Fitting a minibinder to an ACT domain

The surface this binder covers runs across the target's beta strands and onto the helices and loops beside them, mixing hydrophobic side chains with polar groups and exposed backbone. The target is an ACT domain-containing protein from Planctomycetota, and the sequence used here may be just one domain of it.

Target sequence: MYVATQFSIFMVNKPGVLAQVLGEFARAKINIMAITMMDSVEHGVMRIVFAEPVKAREVLLKLNMPCNETEVLCVNLDNKSGALAAIAEKLAKNHINIGYAYCTAGAKGGRTTGVLKVADVKKAMKILQQNSRKSSKSQPLVRRPQSPRK

The minibinder has 94 residues and meets the target with its first and second helices.

Starting sequence: GKKKKKKKEKRRKRIIKLLSKIFNLGNKALTRFALGKGSEEIMKKAEELNREAIKLLMAFGEGEIDDKEMIKMLEKIFKQAEKMDKELEKAAKQ

Predicted complex (target, then binder):
Amino acid sequence: MYVATQFSIFMVNKPGVLAQVLGEFARAKINIMAITMMDSVEHGVMRIVFAEPVKAREVLLKLNMPCNETEVLCVNLDNKSGALAAIAEKLAKNHINIGYAYCTAGAKGGRTTGVLKVADVKKAMKILQQNSRKSSKSQPLVRRPQSPRK
Amino acid sequence: GKKKKKKKEKRRKRIIKLLSKIFNLGNKALTRFALGKGSEEIMKKAEELNREAIKLLMAFGEGEIDDKEMIKMLEKIFKQAEKMDKELEKAAKQ
Repeated sequence: MYVATQFSIFMVNKPGVLAQVLGEFARAKINIMAITMMDSVEHGVMRIVFAEPVKAREVLLKLNMPCNETEVLCVNLDNKSGALAAIAEKLAKNHINIGYAYCTAGAKGGRTTGVLKVADVKKAMKILQQNSRKSSKSQPLVRRPQSPRK
Repeated sequence: GKKKKKKKEKRRKRIIKLLSKIFNLGNKALTRFALGKGSEEIMKKAEELNREAIKLLMAFGEGEIDDKEMIKMLEKIFKQAEKMDKELEKAAKQ
């Protein structure tokens, strides 16, 4: 489970640039971790999570592609039924709103990635990690509260 | 001239529309399985179709296939995605 940058790319005003954008991603060897497309009445919006978001941002800027960036929570689901349900239930019980979720398979064989847009990604990560049965009683894994820093 | 440019733009808009439909149906099936609903068979089909669509996107971006061929291949994937979605909805009523 990790925090990632999702790019929302607006395709409706530049459908002829689609091939150019994808060609630049391929030439930059940017790997697609997750993808979906939203079909709105007047706008096609592609949502993509890249392995290399800095490179992807540079390509999109170079091509003047209108896009938005947002933080999302990514989970490798390992093809297990109900794997996302437990996460969603825990977030709901802790009053973290899930704006949307989608699951996708990238170009890699076999793995399904869950992508969740949540109201507070840092809080969501803390809640999902906090219910681990480990390290709840001891000091945080960082054990240098009074040491001089380097 | 202008008519050729308008035909190319129309094909590119069709490509975007087909991709949207394919990914929405695939993501729907994958999400239902991840929430504990649906079958492993439908989930694996959704993964296959999602992966094939991404392969086509990359080939199209590299110039390996043109607009007309892209549309033809996407329409084949969309037909399979529609069949999968009918199976998914039929199972959901049981």

Every structure and binding change described here is a computational prediction, not a measurement. Each variant is built from the best design so far, called the baseline, and compared with it.

Is the G61Y variant a stronger binder than the starting design? No, it is predicted to be far weaker. Gly61, on the binder's second helix, only grazes the target's Ala19, Leu22 and Gly23, and with tyrosine there the binder cannot be placed reliably. Glycine has no side chain, so it may allow a close approach that an aromatic ring blocks.

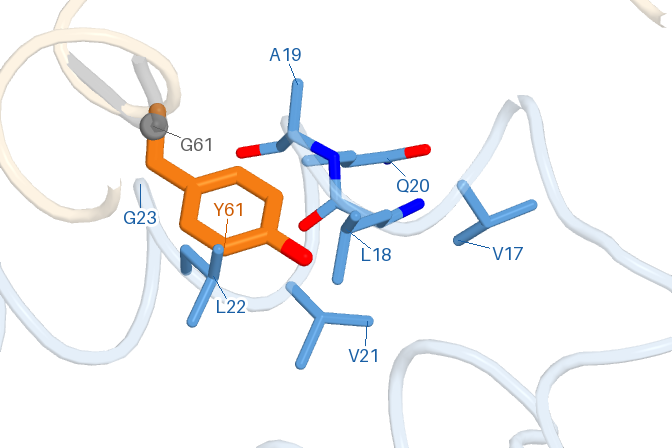
G61Y laid onto the earlier design's pose near target Ala19, Leu22 and Gly23, with the old residue in gray, the new side chain in orange and target residues in blue. Only one of the repeated predictions is pictured each time, with dashes for its possible hydrogen bonds; a bond that most other predictions lack is treated as absent in the text.

How would binding shift if the binder took on G61R? It is expected to weaken sharply. Glycine's light contact with the target helix again gives way to an uncertain binding mode. Arginine is flexible and charged where tyrosine is rigid and aromatic, which suggests that their shared bulk is the trouble.

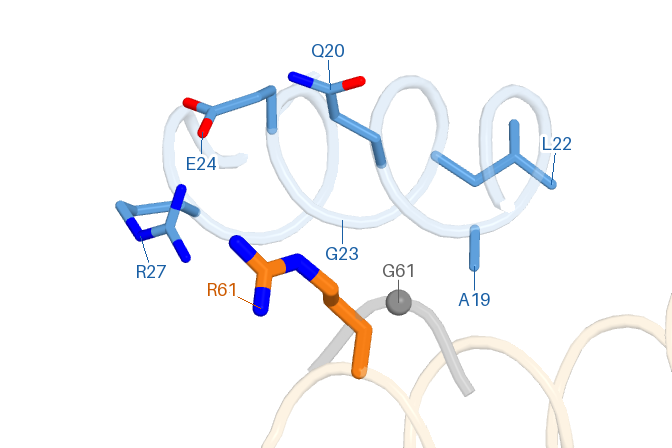
G61R near target Ala19, Leu22, Gly23 and Glu24.

Which direction does affinity move with S20A? The predicted affinity stays about where it is. On the binder's first helix, serine and alanine both rest against target Met37. The serine hydroxyl seems to matter little in this setting, and with nothing gained, the baseline keeps Ser20.

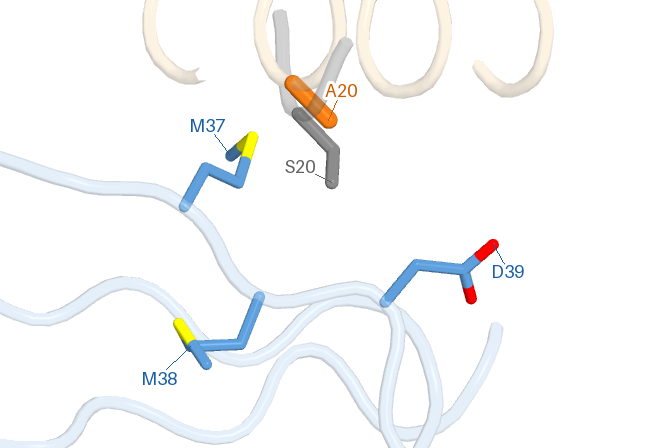
S20A beside target Met37, Met38 and Asp39.

What is the net effect of combining I16P and F60Y? A loss in predicted binding. In the baseline, binder Ile16 lies against target Pro15, and binder Phe60 against target Leu18 and Ala19. The variant has no dependable modelled fit. Proline may distort the first helix, while tyrosine brings a hydroxyl to the second helix's nonpolar contact, so either or both could be responsible.

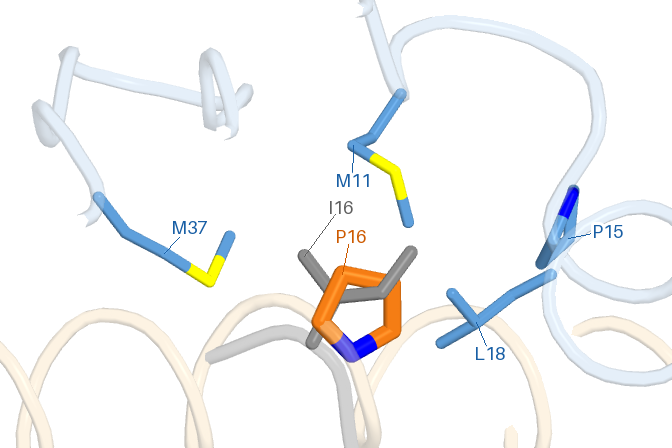
I16P near target Met11, Pro15, Leu18 and Met37.

Does pairing L57S with G61T make a stronger binder? No, the computed binding is far weaker. Binder Leu57 normally meets target Leu22, which binder Gly61 also brushes, but now the arrangement of the complex is uncertain. Serine removes hydrophobic surface and threonine adds a branched side chain where space looks tight, though their effects cannot be separated here.

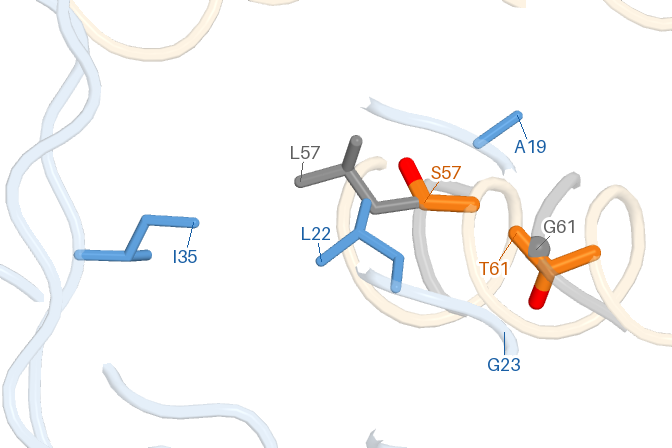
L57S and G61T near target Ala19, Leu22, Gly23 and Ile35.

How would binding respond to M43I together with I54F? It is predicted to weaken. On the binder's second helix, Met43 touches target Asn79 and Ile54 touches target Ile35. After the swap, there is no trustworthy placement from which to read contacts. Both positions remain hydrophobic, so a mismatch in shape at one or both is a plausible cause.

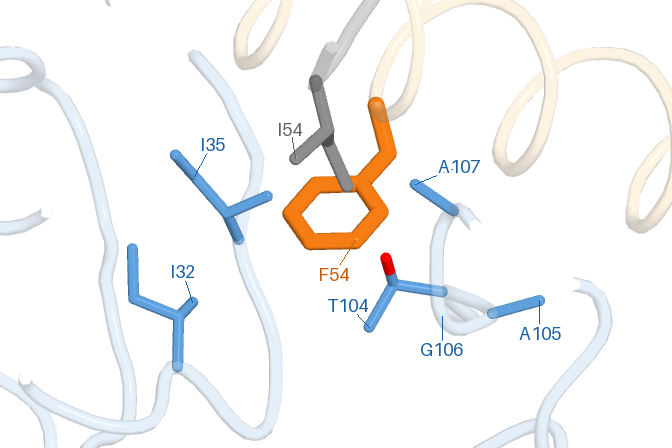
I54F near target Ile32, Ile35, Thr104 and Ala105.

Which way does affinity move with A34L? Upward, according to the prediction. Ala34, on the binder's first helix, makes backbone hydrogen bonds with the target from Gly82 through Ala85, where a loop enters a helix. Leucine keeps these and the contact with target Leu84, while reaching target Leu77 and Cys103. It probably fills hydrophobic space that alanine leaves empty. Elsewhere, binder Asn27 gains a hydrogen bond to the backbone of target Cys103, and some packing contacts shift. A34L joins the baseline.

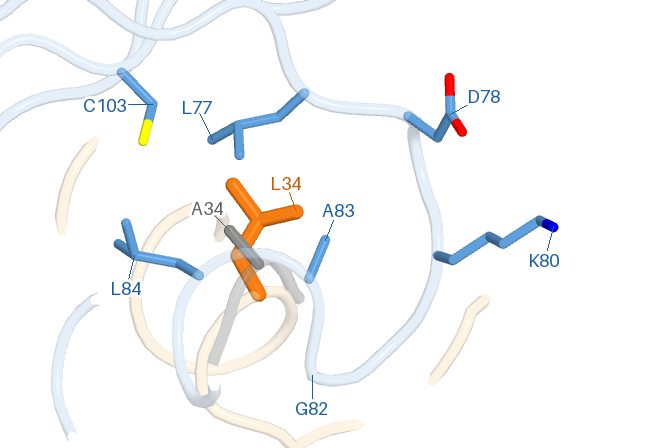
A34L among target Leu77, Gly82, Leu84 and Cys103.

What is the net effect of adding L57E to this baseline? A large loss in predicted binding. Binder Leu57 now sits against both Leu18 and Leu22 of the target, whereas the glutamate variant finds no convincing position. Burying a negative charge among leucines costs it its surrounding water, a likely reason for the drop.

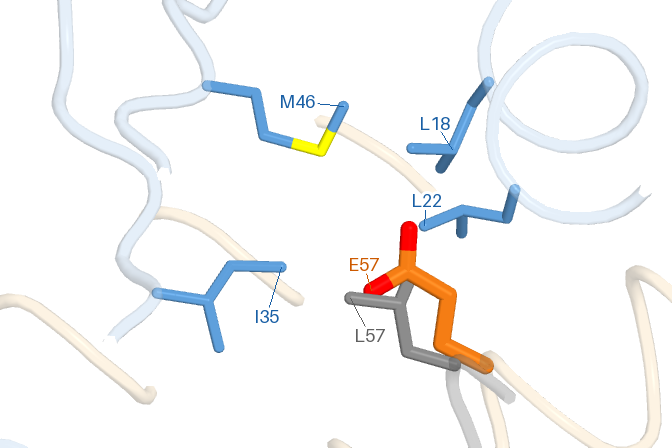
L57E laid onto the earlier design's pose, near target Leu18, Leu22, Ile35 and Met46.

Is the E62F variant a stronger binder than the baseline? No, it is modelled as weaker. Glutamate and phenylalanine both touch target Ala26 from the second helix, so the ring finds no new partner. Farther away, binder Asn27 loses its contact with target Tyr102 and its hydrogen bond to target Cys103, hinting that the binder sits a little differently.

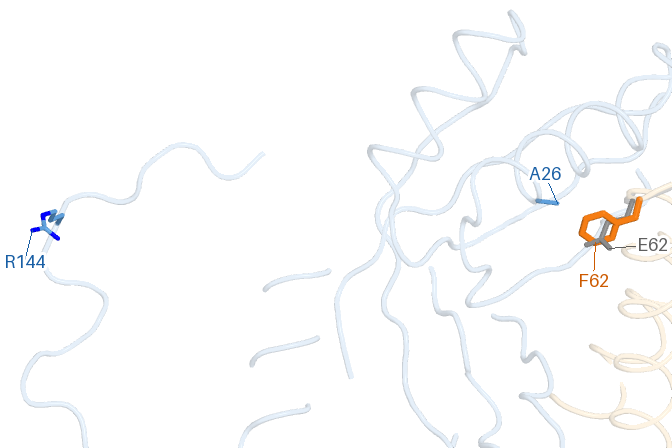
E62F with target Ala26 and Arg144.

How would binding shift with K13H? It is expected to weaken. Lys13, on the binder's first helix, leans on target Pro15, while histidine makes no lasting contact, perhaps because it lacks lysine's reach. Other contacts come and go, and the losses include a hydrogen bond between binder Glu47 and target Asn79.

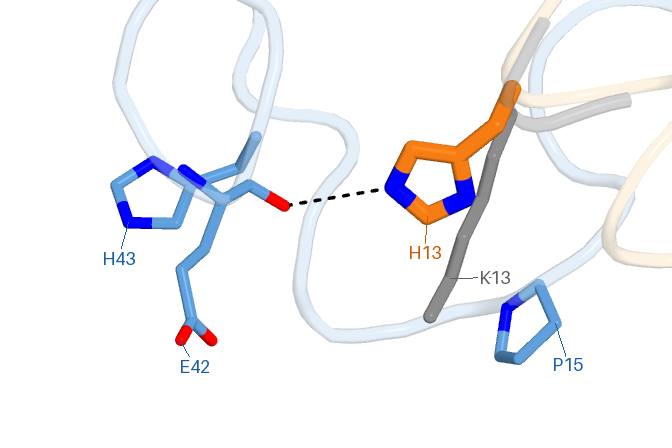
K13H near target Pro15, Glu42 and His43.

Where does affinity go with T31I? The prediction moves sharply upward. In the baseline, Thr31 on the binder's first helix only skims target Leu84 and Cys103. Isoleucine settles against target Ala101, although binder Leu34 loses touch with target Cys103. The new side chain keeps threonine's branching but replaces the hydroxyl with an ethyl group, which probably suits this nonpolar patch. The contacts alone do not explain so large a gain. T31I is carried forward with A34L.

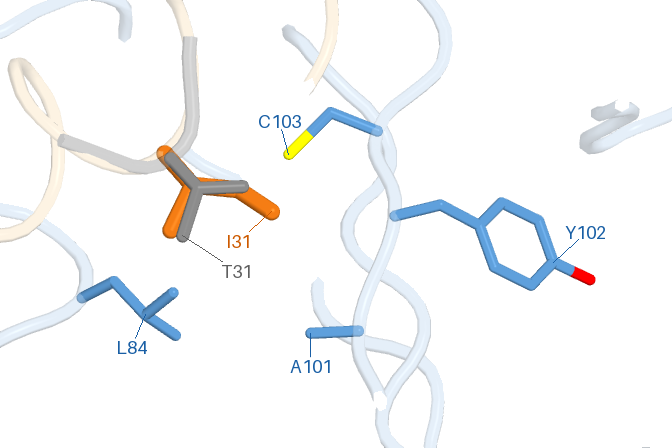
T31I beside target Leu84, Ala101, Tyr102 and Cys103.

What does F23Y do to binding overall? It brings a predicted loss. Phe23, on the binder's first helix, lies over Thr36 and Met37 of a target strand. Tyrosine keeps both and adds target Ile35, but binder Ile54 loses that same partner, and binder Leu57 parts from target Leu18. Making room for the hydroxyl may disturb the second helix's packing.

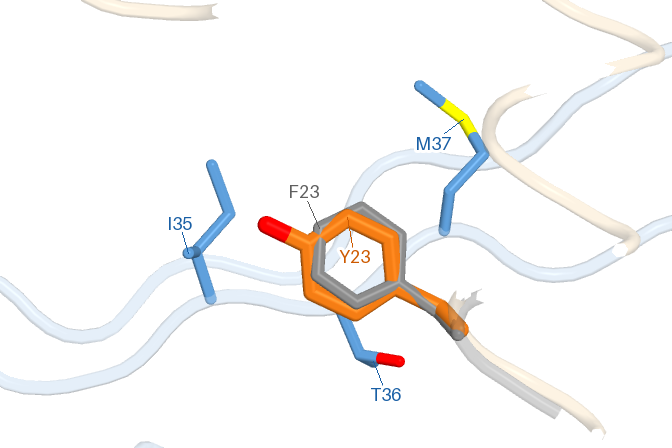
F23Y alongside target Ile35, Thr36 and Met37.

Is a variant with I31M and L35M stronger than the baseline? No, it is predicted to be far weaker. Binder Met31 trades target Ala101 for Leu84, Tyr102 and Cys103, while binder Met35 keeps target Leu84 and adds Ala85. Neighboring residues gain contacts too, but binder Asn27 loses its hydrogen bond to target Thr36, and binder Ser20 and Asn50 lose some packing. Flexible methionines may fit less snugly than the branched residues they replace, though neither mutation can be blamed alone. Touching more residues need not mean fitting better.

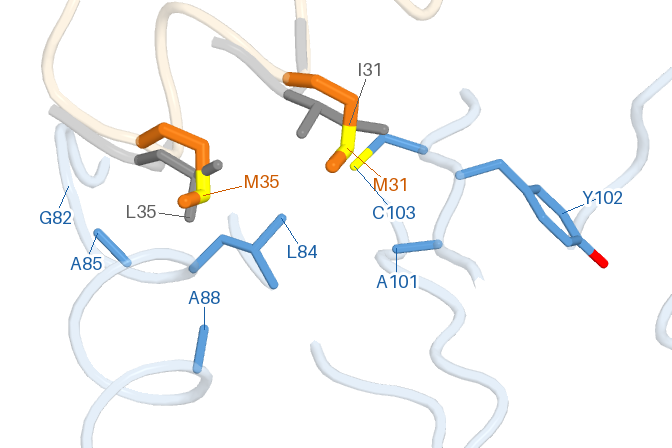
I31M and L35M near target Leu84, Ala85, Ala101, Tyr102 and Cys103.

How would binding change if the binder took on K17R? It is expected to stay about the same. Neither lysine nor arginine holds a steady contact with the target from this first-helix position, and the positive charge is preserved. The baseline keeps Lys17.

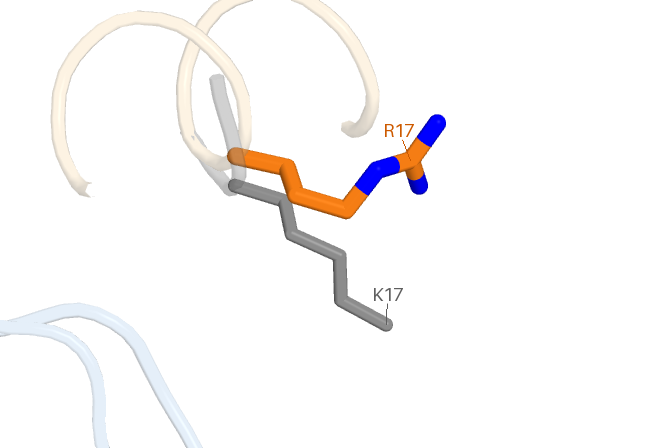
K17R, with no target residue close enough to be drawn.

Which direction does affinity take with G61M? Steeply downward, in the prediction. Methionine presses against target Leu22, which glycine only brushes, but its binder neighbors pay for it: Leu57, Phe60 and Glu62 lose target Leu18, Ala19 and Ala26, respectively. Together with the earlier replacements, this suggests that a sizable side chain here wedges the helices apart.

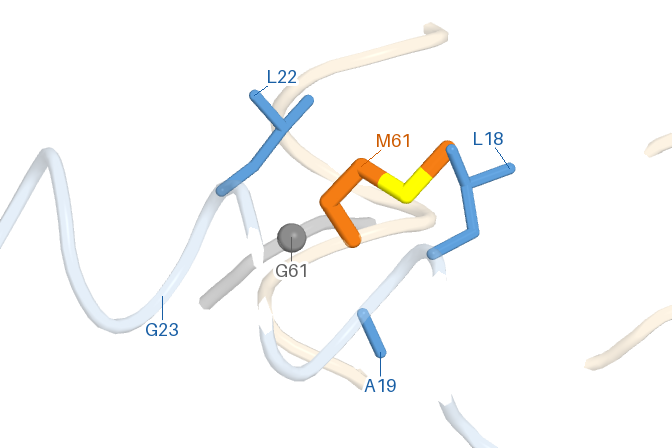
G61M beside target Leu18, Ala19, Leu22 and Gly23.

What is the net effect of R12S together with L30M? A gain in predicted binding. On the binder's first helix, Arg12 lies against target Pro15 and Gly16, whereas serine just grazes target Lys14. Binder Met30 touches target Cys103, as leucine does. Meanwhile, binder Lys8, Lys13 and Ser20 pick up target Pro15, Asn13 and Met38, respectively. The helix may be settling more comfortably, but neither mutation is tested alone, so the credit belongs to the pair. Both are kept.

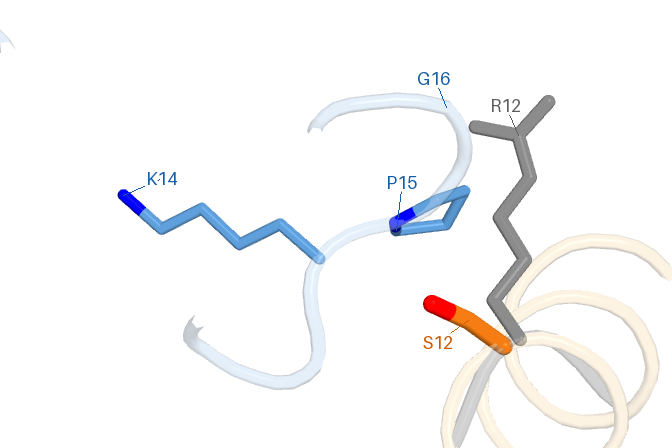
R12S near target Lys14, Pro15 and Gly16.

The best design overall carries R12S, L30M, T31I and A34L. It is predicted to bind far better than the starting design, and its interface is modelled with confidence.

Final sequence: GKKKKKKKEKRSKRIIKLLSKIFNLGNKAMIRFLLGKGSEEIMKKAEELNREAIKLLMAFGEGEIDDKEMIKMLEKIFKQAEKMDKELEKAAKQ

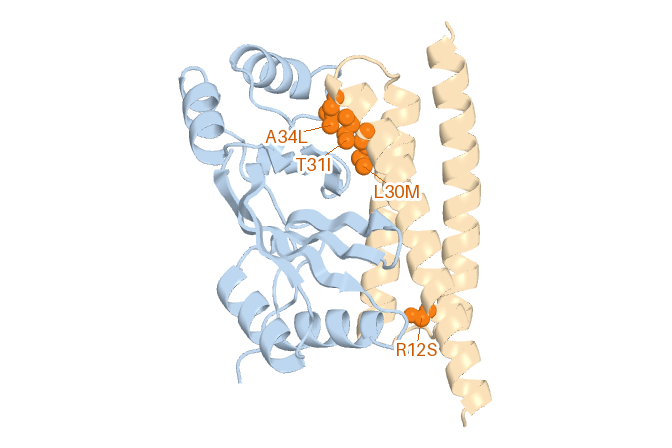
The whole final complex, with the target in pale blue, the binder in pale orange and the side chains changed from the start as orange spheres.

For this target, the predictions favor branched hydrophobic side chains on the binder's first helix: isoleucine at 31 against target Ala101, and leucine at 34 against target Leu77, with its backbone hydrogen bonded to target Gly82 through Ala85. Along the target's strands, they prefer phenylalanine to tyrosine at binder position 23, and the best design retains the hydrogen bonds of binder Asn27. Binder Ser12 and Met30 are favored as a pair, and lysine is preferred to histidine at 13.

On the second helix, the predictions favor a hydrophobic leucine at 57 against target Leu18 and Leu22, with glycine at 61 apparently leaving room for a close fit. They tolerate conservative swaps at binder positions 17 and 20. They argue against a negative charge at 57, phenylalanine at 62, methionines together at 31 and 35, and added bulk at 61.